# Substitutions in a minibinder against a Polaribacter DUF4252 protein

The target is a DUF4252 domain-containing protein from an unclassified Polaribacter.

Target sequence: MKKAFLVFVVLFLSSSIHSQHSGIGDDHFKQVEREIKIDIDETIFPKVNTNTYMSGKPKSLFLSALVENSYMNGKSKMLKFFYDKKFDKKEEKMIASKKVFSIEGTINKDGIDFVNKNYCIQYNEKSTIMITTLLEVEADAEYKGMLEKIVQSVVEKN

Starting binder: SLLKLLASILSILLYWFFNGDDDDDDDEAEEFENLDPDEQSEVIESYIDELMEEYEQGRPSKETPAGFKSLGILFKLFQYIAFQMFDEFDDEDE

This is the structural model for those sequences.
Amino acid sequence: MKKAFLVFVVLFLSSSIHSQHSGIGDDHFKQVEREIKIDIDETIFPKVNTNTYMSGKPKSLFLSALVENSYMNGKSKMLKFFYDKKFDKKEEKMIASKKVFSIEGTINKDGIDFVNKNYCIQYNEKSTIMITTLLEVEADAEYKGMLEKIVQSVVEKN
Amino acid sequence: SLLKLLASILSILLYWFFNGDDDDDDDEAEEFENLDPDEQSEVIESYIDELMEEYEQGRPSKETPAGFKSLGILFKLFQYIAFQMFDEFDDEDE
Repeated sequence: MKKAFLVFVVLFLSSSIHSQHSGIGDDHFKQVEREIKIDIDETIFPKVNTNTYMSGKPKSLFLSALVENSYMNGKSKMLKFFYDKKFDKKEEKMIASKKVFSIEGTINKDGIDFVNKNYCIQYNEKSTIMITTLLEVEADAEYKGMLEKIVQSVVEKN
Repeated sequence: SLLKLLASILSILLYWFFNGDDDDDDDEAEEFENLDPDEQSEVIESYIDELMEEYEQGRPSKETPAGFKSLGILFKLFQYIAFQMFDEFDDEDE
């Protein structure tokens, strides 16, 4: 029932976006089209859209965006957004002279547990790069390591 | 494709929530989390209905709709869309 309503909403959004005009003057989508430099193997994690990469087996998602908020405000919003005690792994560190804050937790969908790890990365005084990743808990350990290296590449190249 | 649209929506949600907004409503987030699952679903459906109404009016505002700033609602909407992306990704994989 609710899946059908969401599909209906998405179809309306798709129709409205397409009929309004592709590629010209759409301010909402221009703000998220800003490419973020990344080292990622697209044969393992195909790119599905700007700054968005997925795999099907294991199920994984890598999503990033540059946002106009300071590191401290972004960190504060992350702490508020991920207040559930399942998000109990918090870390702050320096990578390539930039502050990086992360919160890791587990979410469950249809009996499958996913590691959800979220990052706030200092970009400049007024901006941060936000990253969110999802990975099946049962995925081989190398996939978690790959995602962590991909995040490190974002910090180093931006 | 539907997968690209979902990804764009998810990126916009990430941007809206974290971009420049200093006023979070912690009371609204706590109120939402204390609702039972059926009540939570009704709140999410009302936000979807509001979004559909705004898009039928031809994109009248660039600001997030009222209530999209609620942390509990945005978290649930984010999860819902991300998992729809997995379903769509699998459907494209023969």

Every structure described here, and every gain, loss or neutral effect, is a computational estimate rather than a measurement.

## Helix 1 and the loop after it

The starting binder, the initial reference, is changed by p.Tyr15Asp. What follows for predicted binding is no net effect. In helix 1, Tyr15 lies against target Gln31, Val32 and Val67, whereas aspartate only grazes target His28 and Val67. The pose shifts, and binder Asn19 loses its hold on target Glu68. The contacts do not explain why these losses are tolerated. The reference keeps Tyr15.

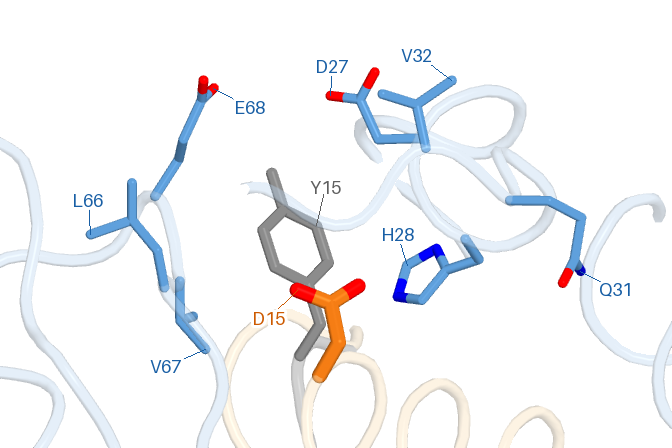
Binder p.Tyr15Asp, with the old side chain in gray, the new one in orange, and target residues including His28, Gln31, Val32 and Val67 in blue. In every panel, a dashed line is a polar contact in that particular model; some don't hold up in repeat predictions, and the text doesn't count them.

Model output for p.Ser11Gln: improved binding to the target. Serine in this helix 1 position touches target Val32. Glutamine keeps that contact, reaches target Leu63, and hydrogen-bonds to the target backbone at Thr50 and Ser64. Its longer side chain probably brings an amide to backbone groups that serine cannot reach, outweighing contacts lost by binder Leu14, Phe18 and Asn19. This candidate becomes the reference.

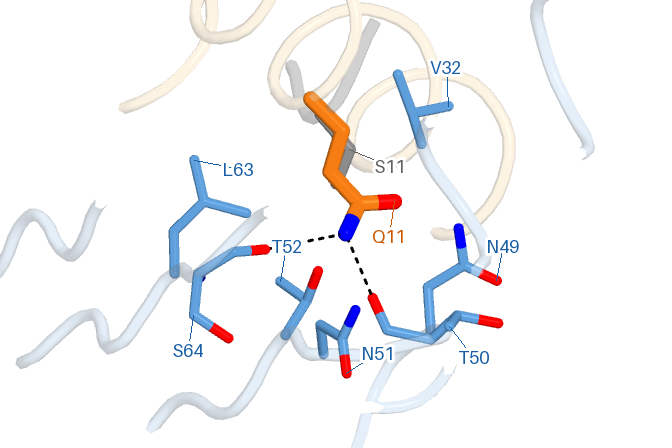
Binder p.Ser11Gln among target Val32, Thr50, Leu63 and Ser64.

Of the reference and the p.Asn19Thr candidate, the better predicted binder is the reference. In the loop after helix 1, both side chains only brush the target near Glu68. With threonine, binder Gln11 leaves target Val32, and binder Phe17 loses its backbone hydrogen bond to target Lys77, so the cost may be indirect. Asn19 stays.

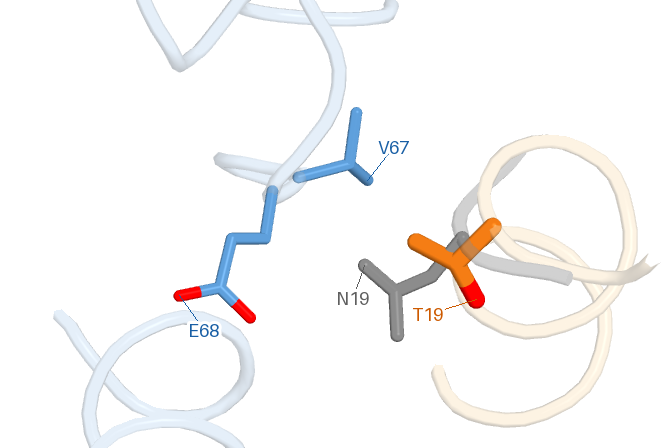
Binder p.Asn19Thr near target Val67 and Glu68, with the old binder overlaid on the new pose.

## Helices 3 and 4

The binder is changed by p.Met52Val, and predicted binding is impaired. Met52 in helix 3 rests on target Leu13. Valine touches both Phe12 and Leu13 of the target, and binder Leu5 gains target Ile17. The contacts do not account for the decline, though valine generally suits a helix less well than methionine. The substitution is dropped.

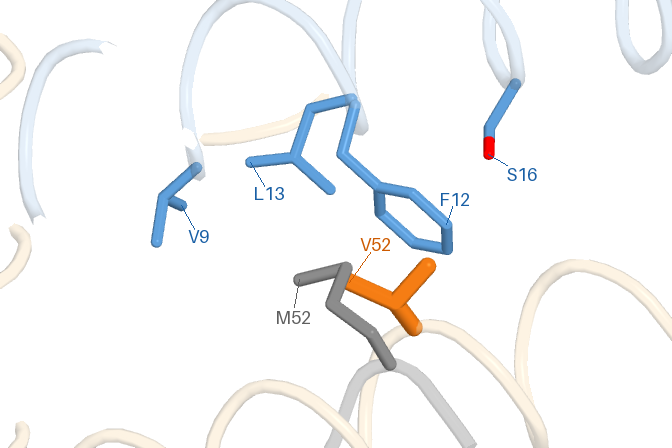
Binder p.Met52Val beside target Val9, Phe12, Leu13 and Ser16.

For p.Phe75Trp, the model returns improved binding. Phe75 in helix 4 nestles against target Phe81 and Phe82. Tryptophan preserves this aromatic cluster and extends to target Asn116. The larger indole ring plausibly fills more of the space between those phenylalanines and the neighbouring target strand. Trp75 joins Gln11 in the reference.

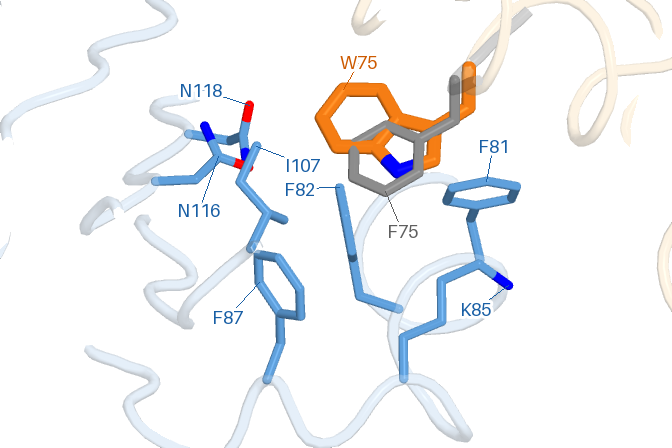
Binder p.Phe75Trp with target Phe81, Phe82, Ile107 and Asn116.

## The ends of helix 1

Between the updated reference and a repeat of p.Asn19Thr, neither is predicted to bind better. Both loop residues skim target Val67, Glu68 and Asn69, and threonine also skims Lys77. This time binder Phe17 loses no hydrogen bond, which fits the idea that the earlier penalty arises from changes around the site. The reference retains Asn19.

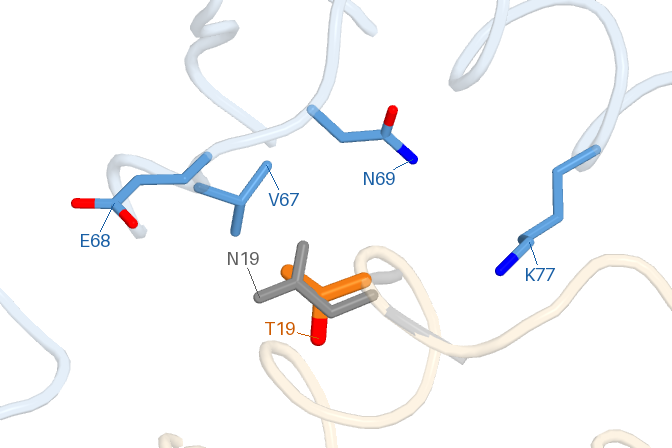
Binder p.Asn19Thr alongside target Val67, Glu68, Asn69 and Lys77.

The binder takes p.Lys4Gln, with no net effect on computed binding. Near the start of helix 1, Lys4 has a backbone hydrogen bond with target Asn49. Glutamine keeps it and adds some packing against the same residue, apparently too little to matter. The substitution is not carried forward.

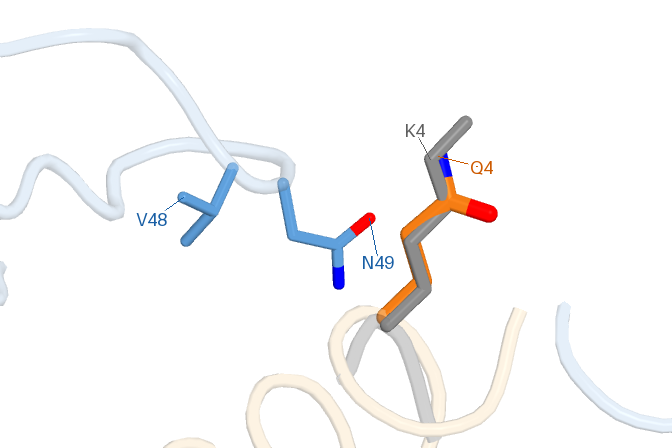
Binder p.Lys4Gln next to target Val48 and Asn49.

## Along helix 4

Model output for p.Gly72Thr: impaired binding to the target. Glycine and threonine alike make only glancing contact with target Phe81, while farther along the helix binder Phe86 parts from target Phe114. The branched side chain adds bulk without useful packing and may disturb how helix 4 sits. Gly72 remains.

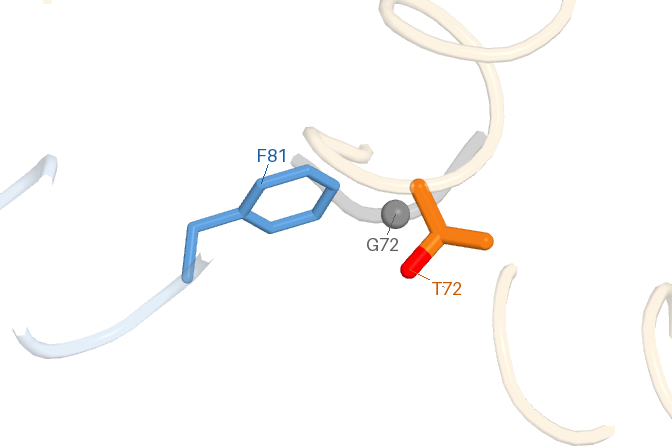
Binder p.Gly72Thr near target Phe81.

Of the reference and the p.Leu71Phe candidate, the reference is by far the better predicted binder. Leu71 fits against target Lys77 and Phe81, but phenylalanine retains only Phe81. Binder Phe17 also loses both its packing and its backbone hydrogen bond with target Lys77. A new hydrogen bond from binder Tyr15 to target Gln31 does not compensate. The rigid ring seems to disrupt a junction that leucine fits, and Leu71 is kept.

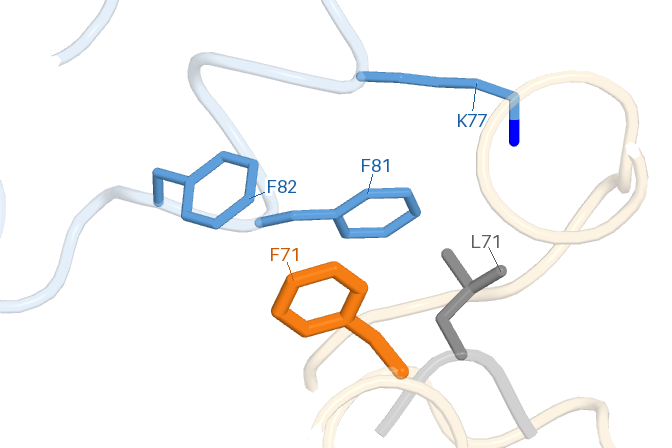
Binder p.Leu71Phe with target Lys77, Phe81 and Phe82.

The binder is changed by p.Phe86Val. What follows in the model is essentially unchanged binding. Phe86 spreads across target Met54, Lys59, Ser60, Leu61, Phe114 and Leu134, of which valine reaches only Lys59. Binder Phe83 picks up target Leu134, perhaps offsetting part of the loss, but the contacts do not fully explain the tolerance. The reference keeps Phe86.

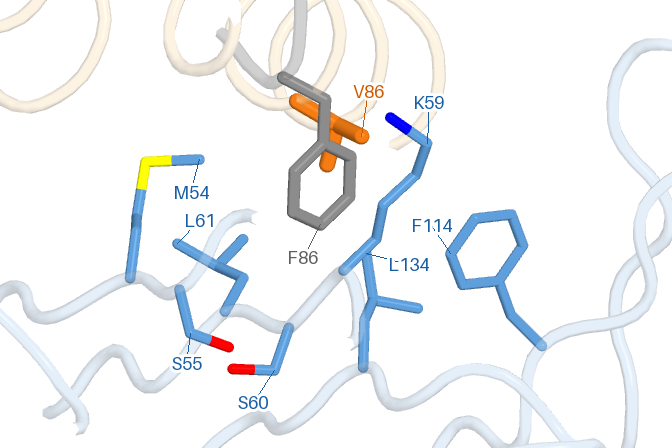
Binder p.Phe86Val amid target Met54, Lys59, Leu61, Phe114 and Leu134.

## Polar contacts with target Asn49 and Lys59

For p.Ser8Thr, the model reports unaltered binding. Serine and threonine both hydrogen-bond from helix 1 to target Asn49. Each carries a hydroxyl, and threonine's extra methyl group appears to contribute little. A new hydrogen bond between binder Glu56 and target Ser16 brings no overall gain, and Ser8 stays.

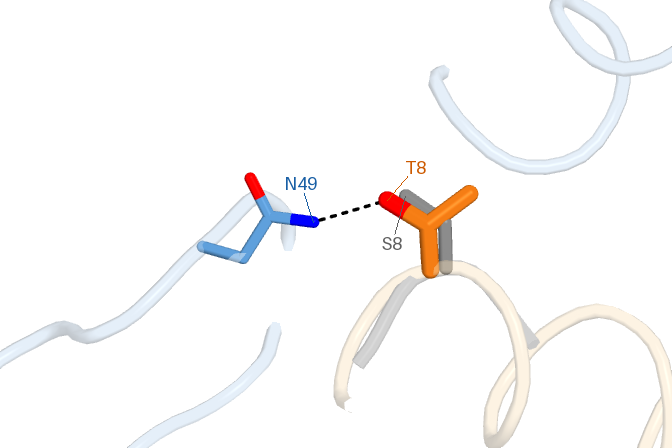
Binder p.Ser8Thr beside target Asn49.

Of the reference and the p.Asp90Gln candidate, neither has the edge in predicted binding. Asp90, at the end of helix 4, forms a salt bridge with target Lys59, which neutral glutamine hardly reaches. Ion pairs open to water often yield little net energy, which may be the case here. The reference is unchanged.

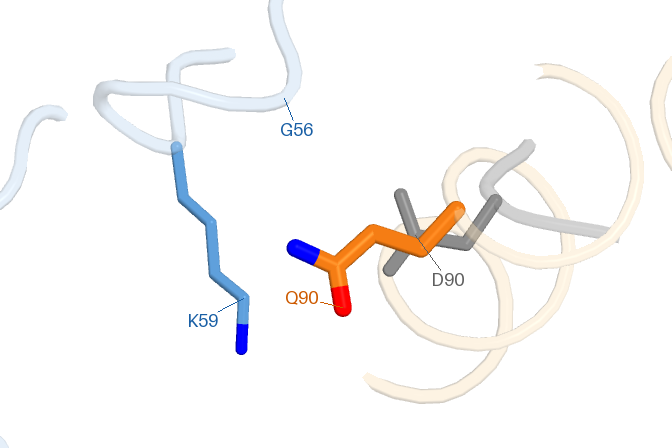
Binder p.Asp90Gln near target Gly56 and Lys59.

The binder receives p.Lys4Glu, and the predicted effect on binding is neutral. The backbone hydrogen bond with target Asn49 survives the charge reversal. Taken with the glutamine result, this suggests that the target is largely indifferent to charge at this helix 1 position. Lys4 is retained.

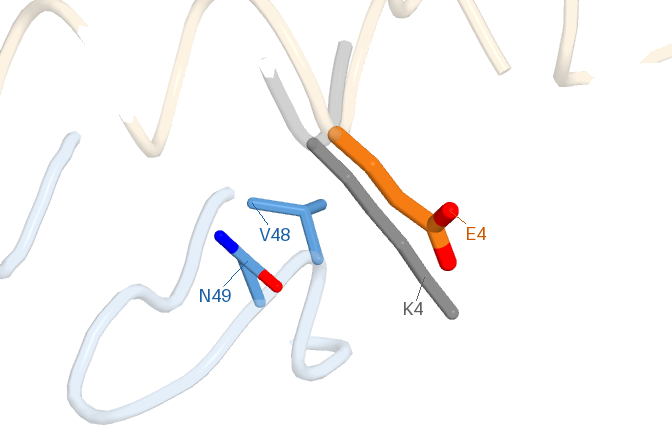
Binder p.Lys4Glu next to target Val48 and Asn49.

## The loop after helix 3, and helix 1

Model output for p.Pro60Ile: improved binding to the target. Both proline and isoleucine lean on target Phe29 from the loop between helices 3 and 4. After the substitution, binder Tyr15 and Lys62 also close in on that ring, while binder Lys4 loses its bond to target Asn49. Removing proline's backbone constraint may let the loop settle around Phe29 while still offering it a hydrophobic side chain. Ile60 enters the reference.

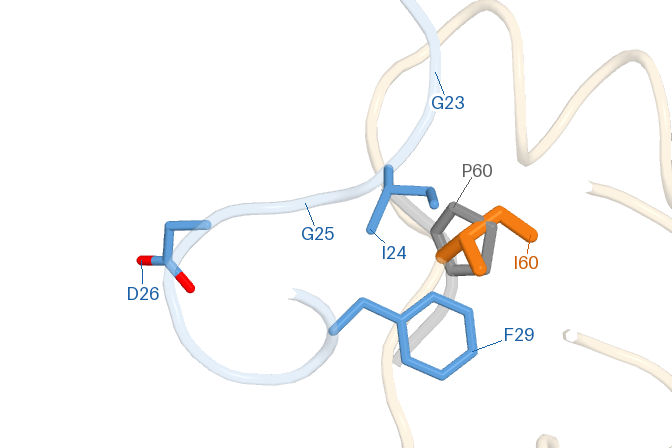
Binder p.Pro60Ile with target Ile24, Gly25, Asp26 and Phe29.

Between the reference and the p.Phe18Met candidate, the model favors neither. At the end of helix 1, Phe18 contacts target Val67, Met78 and Met130 and has a backbone hydrogen bond with Asn69. Methionine trades target Met78 for Gly74, keeps the rest, and adds a backbone hydrogen bond with target Lys77. A flexible hydrophobic chain seems able to stand in for the ring. Phe18 stays.

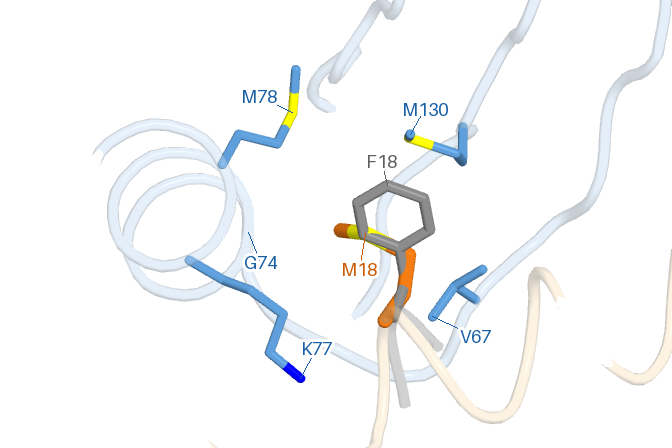
Binder p.Phe18Met among target Val67, Gly74, Lys77, Met78 and Met130.

The current reference is changed by p.Tyr15Asp. What follows for predicted binding is severe impairment. Tyr15 now lies against target Phe29, Val32, Leu66 and Val67, whereas aspartate meets only His28. The pose shifts, binder Lys62 leaves target Phe29 and Glu68, and binder Trp75 leaves target Asn116. The same substitution is neutral in the starting binder, so tyrosine has probably become more important as packing around target Phe29 has developed. A short, charged side chain is a poor match for that hydrophobic patch, and Tyr15 is kept.

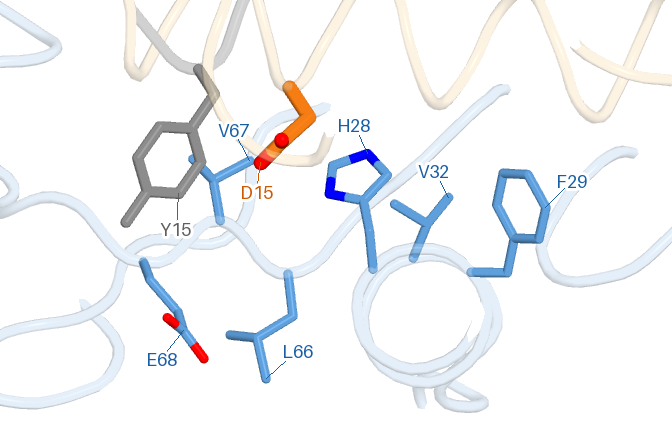
Binder p.Tyr15Asp with target His28, Phe29, Val32, Leu66 and Val67.

For p.Lys4Gln on this reference, the model again gives unaltered binding. Lys4 now only grazes target Val48 and Asn49, and glutamine restores the backbone hydrogen bond with Asn49. Binder Lys62 meanwhile loses its packing against target Glu68. The restored bond appears to matter little, and the substitution is not adopted.

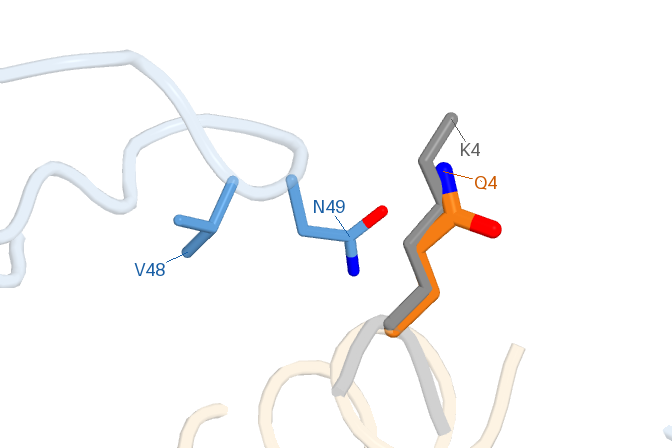
Binder p.Lys4Gln beside target Val48 and Asn49.

## The whole interface

The best design carries p.Ser11Gln + p.Pro60Ile + p.Phe75Trp. It is predicted to bind far better than the starting binder, and its interface is modelled with confidence.

Final binder: SLLKLLASILQILLYWFFNGDDDDDDDEAEEFENLDPDEQSEVIESYIDELMEEYEQGRISKETPAGFKSLGILWKLFQYIAFQMFDEFDDEDE

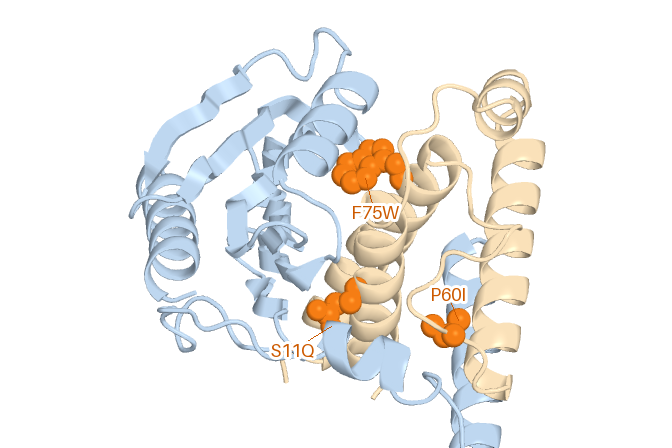
The final complex, with the target in pale blue, the binder in pale orange, and side chains that differ from the start as orange spheres.

The predictions favor a largely hydrophobic interface carried by binder helices 1 and 4, with help from the loop after helix 3. Binder position 11 benefits from a polar side chain long enough to hydrogen-bond to the target backbone at Thr50 and Ser64. Position 75 benefits from a large aromatic ring spanning target Phe81, Phe82 and Asn116. At position 60, isoleucine is preferred to proline against target Phe29. With these in place, the predictions strongly favor keeping binder Tyr15 on the patch around target Phe29 and Val67. They also favor binder Leu71 against target Lys77 and Phe81.

The substitutions to avoid most are phenylalanine at binder position 71 and, in the improved design, aspartate at 15. Valine at 52 and threonine at 72 are also disfavored, and threonine at 19 is neutral at best. Binder positions 4, 8, 18, 86 and 90 accept the replacements tried without predicted gain, so even an extensive contact or a salt bridge need not mark a residue as essential.